Design review of a minibinder against a Megasphaera DsbA-like protein

The target is a DsbA-like protein from Megasphaera: MKHIVITNYSDPVCVWCWGTEPIFRAMETHYPNRFSIRYVMGGMVRDLSDFDDEENGIGGGDADTINAQLREHLAESTAVHHMPVAVDKYHLFSERFNSSFPQNIAYKAAQIAAPDMADSFLRRIREATLTEGAVTGDYEVLDKLAEEFGLPMDAYREALKSGEAEKAFKSDVDEAIAAKVQVFPTVTLTVNGKEETFGGYYTFDDYVARIRKLSDGAIEPAKPDVSFEYLSRLLKQYHRLAAEEIRCAFDFETKEALDSWLAPYLADGKVAKEQLGGDYMITLASV

The starting design is an 86-residue minibinder: MKDLAVLYILKKMFFFAKRRGLIKLSYEEIRKVLSEADDEDLTVESISEKLGVSAEEFYRVVGSPEEFLEYSKKNGSPYGMRFKYR

Every structure and binding outcome described here comes from computational prediction rather than measurement.

Step 1. Together, p.Lys11Glu and p.Phe15Leu in the binder's first helix are predicted to impair binding relative to the starting design, which remains the reference. Lys11 forms salt bridges with target Glu72 and Glu76, whereas Glu11 puts a like charge beside Glu76. Leu15 rests against target Glu55 instead of Asn56 and Gly57. Charge repulsion is a plausible cause, though neither change is tested alone.

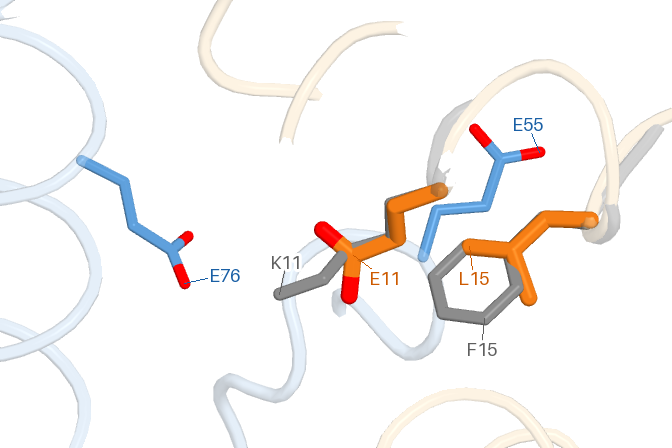
Changes p.Lys11Glu and p.Phe15Leu near target Glu55 and Glu76, with the old binder overlaid on the new pose, old side chains gray, new ones orange and target residues blue. The close-ups each come from a single predicted structure, whose polar contacts are dashed; some don't hold up in repeat predictions, and the text doesn't count them.

Step 2. The pair p.Tyr8Arg and p.Phe83Gln is predicted to diminish binding and is dropped. In the first helix, Arg8 trades tyrosine's packing on target Trp16 and Glu76 for a hydrogen bond to His73 and a salt bridge with Glu76. In the C-terminal loop, Gln83 adds hydrogen bonds to the backbone of target Gly43 and Met44 but loses Val181 and Val183. These polar contacts may not repay the lost aromatic packing.

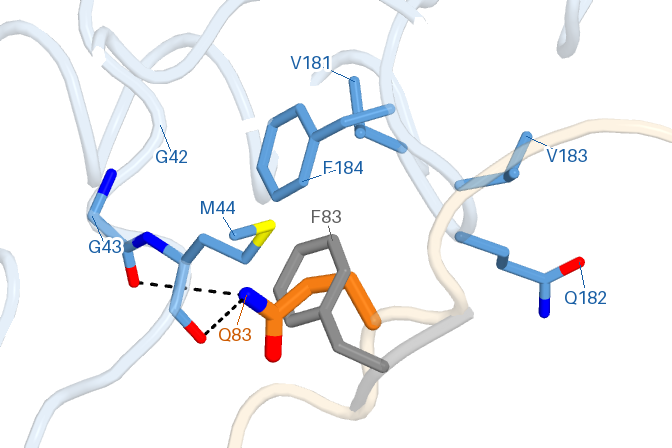
Change p.Phe83Gln with target Gly42 to Met44 and Val181 to Phe184.

Step 3. The loop change p.Asp39Glu is predicted to improve binding, and this variant becomes the reference. Neither side chain holds a steady contact with the target. Binder Arg19 gains a hydrogen bond to the backbone of target Glu54, but the contacts do not explain how the longer acid helps.

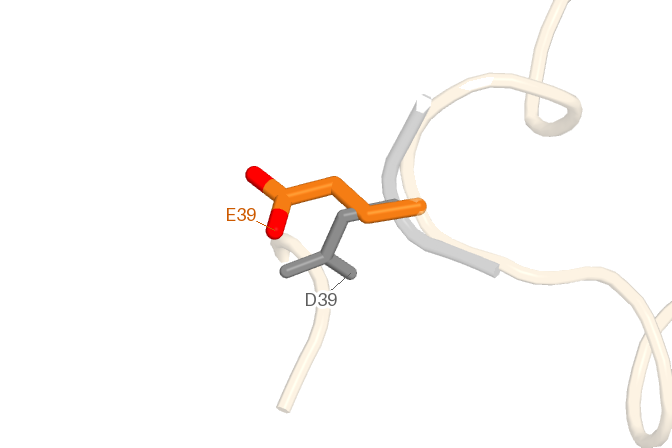
Change p.Asp39Glu, with no target residue close enough to draw.

Step 4. With p.Ser77Pro, the complex is predicted to be destabilized, so serine stays. Ser77, in the C-terminal loop, lies against target Gly200 and Tyr202 and hydrogen-bonds with Tyr201 and Tyr202. Pro77 loses all of this and only grazes target Glu55. Proline has neither a hydroxyl nor a backbone NH, and its ring probably forces the loop out of place.

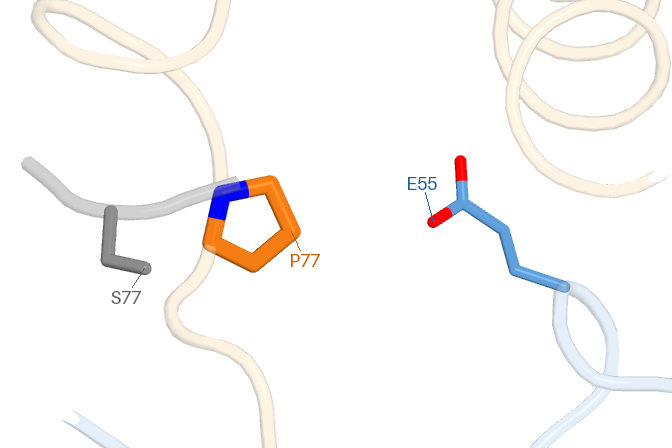
Change p.Ser77Pro and target Glu55, with the old binder overlaid on the new pose.

Step 5. In the first helix, p.Ala5Leu is predicted to impair binding severely and is discarded. Ala5 just brushes target Ala79, and the leucine variant has no reliably modelled pose. The larger side chain may crowd the interface or the binder's own fold, but there are no dependable contacts to confirm this.

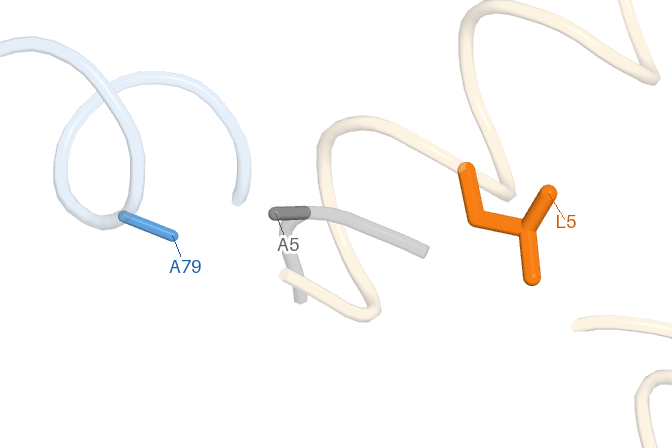
Change p.Ala5Leu and target Ala79, with the variant overlaid on the earlier design's pose.

Step 6. Predicted binding is essentially unchanged by p.Arg19Met, and the reference stands. Methionine keeps this first-helix position against target Glu54 and Glu55 while giving up the hydrogen bond to the Glu54 backbone. A long, flexible side chain seems sufficient here, even without a charge.

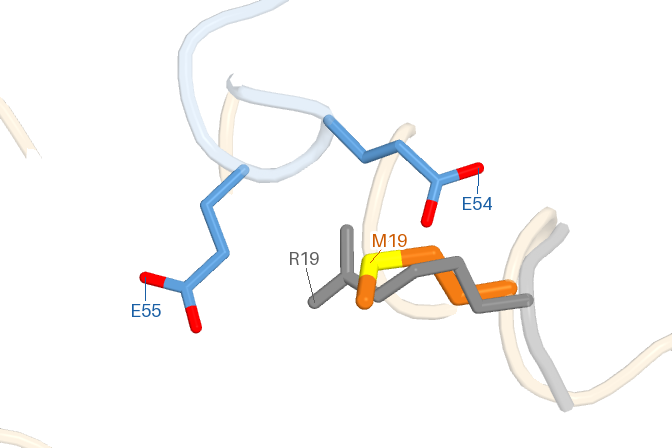
Change p.Arg19Met with target Glu54 and Glu55.

Step 7. Combining p.Arg19Tyr with p.Arg82Ile is predicted to diminish binding sharply, and neither is kept. Tyr19 hardly reaches target Glu54. In the C-terminal loop, Ile82 still touches target Val183 and now meets Asn56, but it cannot form arginine's salt bridge with Glu55. Binder Lys12 also loses its bridge to Glu55. Weaker pairing with this acidic target loop may be responsible, though the changes cannot be separated.

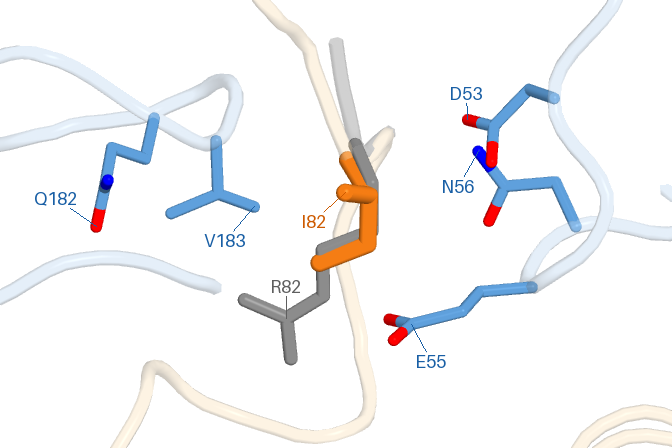
Change p.Arg82Ile with target Asp53, Glu55, Asn56, Gln182 and Val183.

Step 8. The change p.Tyr79Arg is predicted to destabilize the complex greatly, so tyrosine is retained. Both residues at this loop position pack against target Trp16, Val80 and Tyr201 and share a backbone hydrogen bond with Tyr201. Since the partners are the same, the likely difference is fit: this largely nonpolar site should suit a flat ring better than a flexible, charged chain. The first helix also loses contacts with target Glu72 and Glu76.

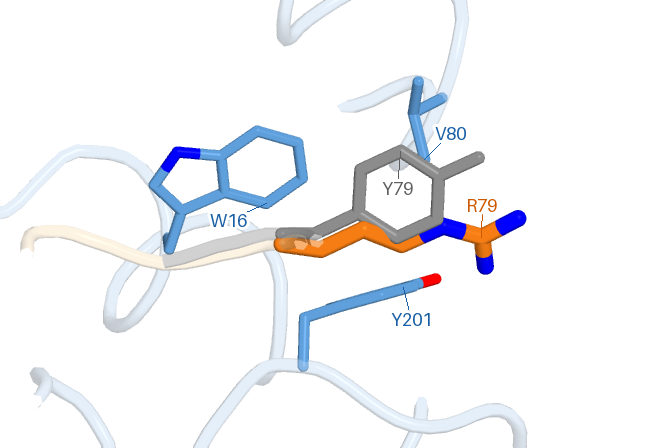
Change p.Tyr79Arg with target Trp16, Val80 and Tyr201.

Step 9. Binding is predicted to be impaired by p.Arg19His with p.Arg31Lys, leaving the reference as it is. His19 makes no lasting target contact. In the second helix, Arg31 bridges to target Glu72 and hydrogen-bonds to the Gly57 backbone, while Lys31 only skims Glu72. Lysine preserves the charge but lacks arginine's reach and branched hydrogen-bonding tip, which may matter alongside the loss at position 19.

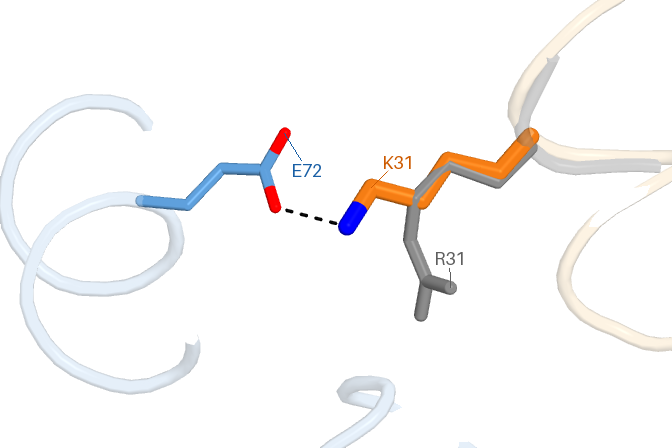
Change p.Arg31Lys and target Glu72, with the old binder overlaid on the new pose.

Step 10. Jointly, p.Ser35Asp and p.Ser48Ala are predicted to boost binding, and both join Glu39 in the new reference. In the second helix, Asp35 replaces a faint touch on target Glu72 with a like charge near Glu72 and Glu76, normally a liability. Position 48, in the third helix, has no steady target contact before or after, although alanine generally favors helices. The pose shifts, with binder Tyr8 reaching target Val80 and binder Phe15 and Arg19 engaging Glu55. That shift may help, but neither change can be credited individually.

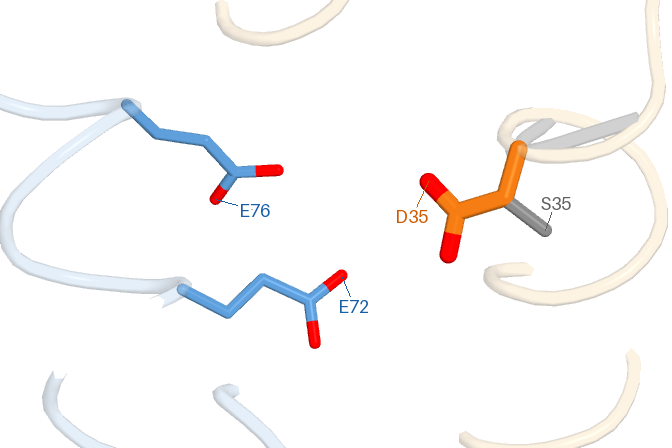
Change p.Ser35Asp near target Glu72 and Glu76, with the old binder overlaid on the new pose.

Step 11. In the fifth helix, p.Lys73Ser leaves predicted binding about level and is not adopted. Serine gives up lysine's packing and salt bridge with target Asp206, while the backbone hydrogen bond to target Arg210 persists. The salt bridge therefore appears dispensable.

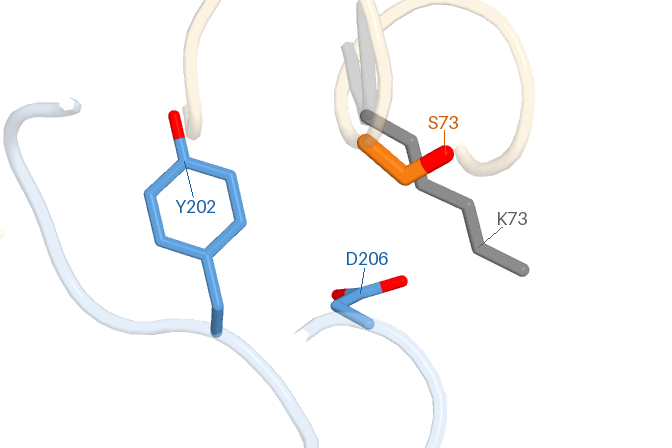
Change p.Lys73Ser with target Tyr202 and Asp206.

Step 12. The charge reversal p.Glu49Lys is predicted to have little effect on binding, and the reference keeps glutamate. Neither residue at this third-helix position steadily touches the target, which probably explains the tolerance.

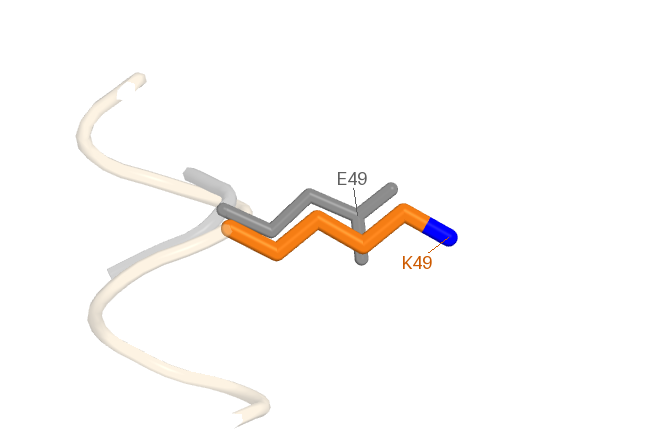
Change p.Glu49Lys, with no target residue within drawing range.

Step 13. Pairing p.Lys73Ser with p.Asn75His is predicted neither to stabilize nor to destabilize the complex appreciably, and the pair is set aside. Ser73 again retains only the backbone bond to target Arg210. Position 75, in the same helix, has no steady partner as either residue. Binder Arg82 gains a salt bridge with target Glu55, without evident net benefit.

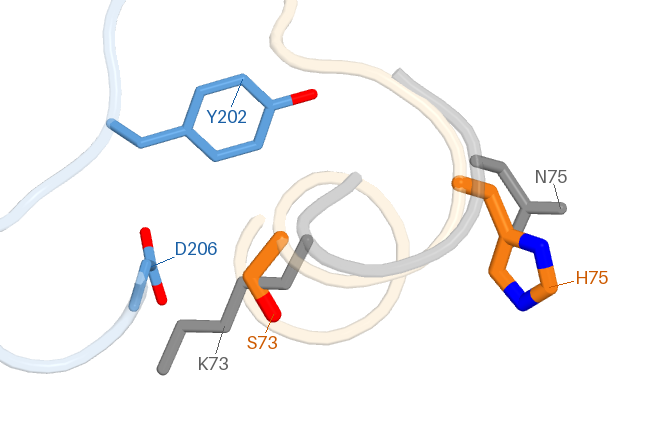
Changes p.Lys73Ser and p.Asn75His with target Tyr202 and Asp206.

Step 14. The loop change p.Leu25Ser is predicted to impair binding strongly and is rejected. Neither residue steadily contacts the target, yet nearby binder Tyr27 loses target Glu55, and binder Arg31 loses its bond to the Glu54 backbone. Leucine may support the binder's own hydrophobic packing and so position the second helix, a role that small, polar serine would fill poorly.

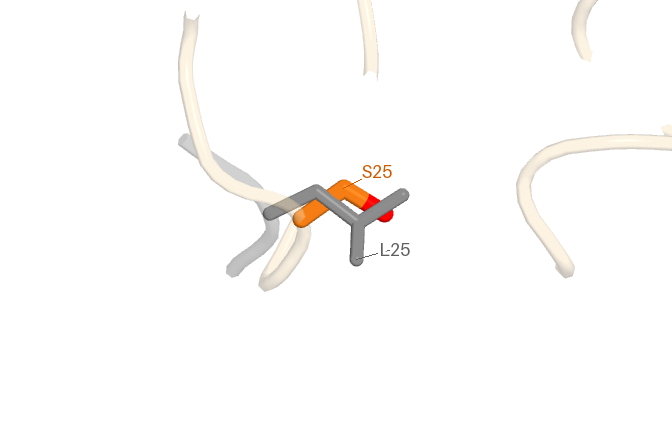
Change p.Leu25Ser, with the old binder overlaid on the new pose and no target residue near enough to draw.

Step 15. Together, p.Lys73Phe and p.Tyr85Val are predicted to diminish binding, so the reference holds. Phe73 packs against target Tyr202 and Asp206 without the salt bridge. Near the C-terminus, Val85 keeps target Ile177 and meets Val181 and Phe184, but loses Val173, Ala176 and tyrosine's hydrogen bond to the Gly42 backbone. Because serine is tolerated at 73, the smaller residue at 85 is the likelier cause, though phenylalanine could carry its own cost.

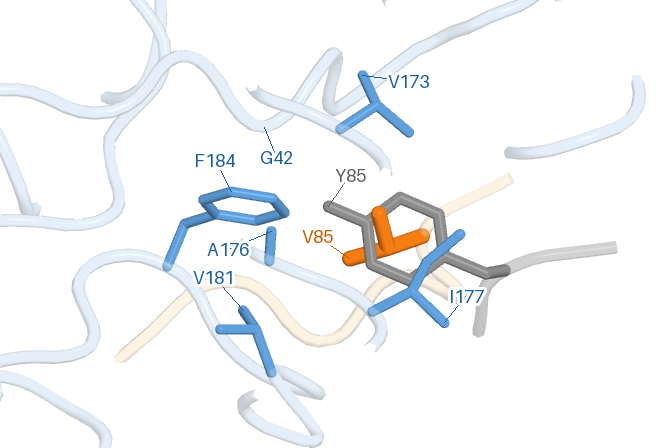
Change p.Tyr85Val with target Gly42, Val173, Ala176, Ile177, Val181 and Phe184.

Step 16. The loop changes p.Met81Glu and p.Phe83Ala are predicted to destabilize the complex severely and are not carried forward. Glu81 occupies methionine's site among target Cys14, Trp16, Met44 and His73. It hydrogen-bonds to His73 but brings a negative charge into largely nonpolar surroundings, close to target Asp53. Ala83 keeps the backbone bond to target Gln182 yet offers Phe184 far less surface. Both the misplaced charge and the missing ring could contribute.

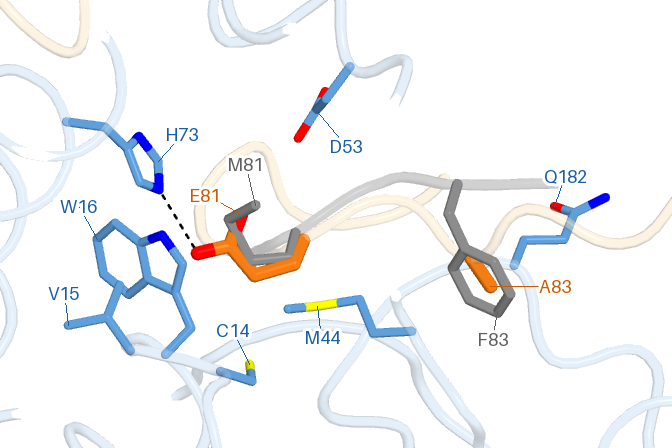
Changes p.Met81Glu and p.Phe83Ala with target Cys14, Trp16, Met44, Asp53, His73 and Gln182.

Step 17. With p.Tyr27Leu and p.Tyr85Trp, predicted binding stays much the same, and the reference is unchanged. In the second helix, Leu27 loses tyrosine's packing on target Glu54 and Glu55 and scarcely meets Gly57. Trp85 covers target Val173, Ala176 and Ile177 as tyrosine does, adds packing on Gly42 and Val181, and hydrogen-bonds to the backbone of Val181 instead of Gly42. The changes may each be neutral or may offset one another.

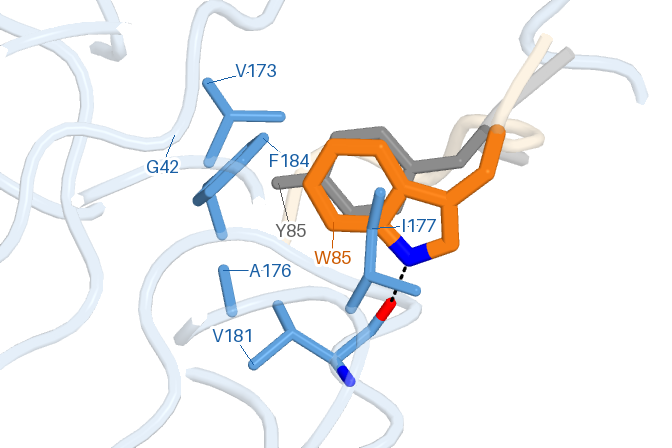
Change p.Tyr85Trp with target Gly42, Val173, Ala176, Ile177, Val181 and Phe184.

The best design is the reference from step 10, carrying p.Ser35Asp, p.Asp39Glu and p.Ser48Ala. It has a confidently modelled interface and is predicted to improve binding greatly over the start.

Its sequence is: MKDLAVLYILKKMFFFAKRRGLIKLSYEEIRKVLDEADEEDLTVESIAEKLGVSAEEFYRVVGSPEEFLEYSKKNGSPYGMRFKYR

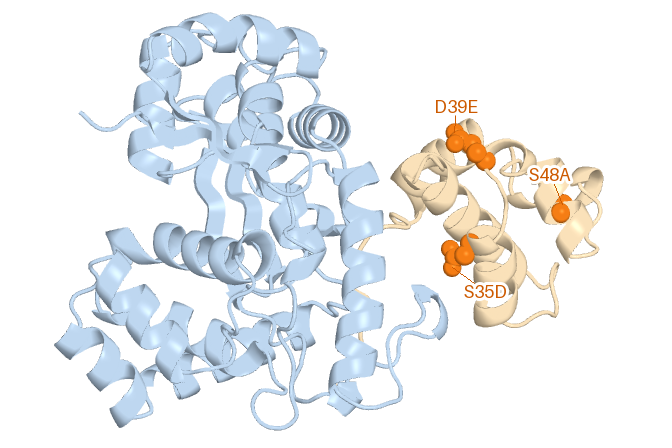
The whole final complex, with the target pale blue, the binder pale orange and side chains that differ from the start shown as orange spheres.

For this target, the predictions favor a C-terminal binder loop that combines backbone hydrogen bonds with nonpolar packing. They support serine at 77 beside target Gly200 to Tyr202, and tyrosine at 79 against target Trp16, Val80 and Tyr201. Changes made in pairs suggest keeping methionine at 81 by target Cys14 and Met44, phenylalanine at 83 on target Phe184, and a large aromatic at 85 over target Val173, Ala176 and Ile177.

On the helices, paired changes likewise point to Tyr8 against target Trp16, and to Lys11 and Arg31 facing the acidic surface that includes target Glu55 and Glu76. Position 19 accepts arginine or methionine, while binder Glu49 and Lys73 appear replaceable. The predictions disfavor bulk at 5, serine at 25, proline at 77, arginine at 79 and, less certainly, acids at 11 or 81. Their gains come from modest changes outside the main contacts, with these anchors left intact.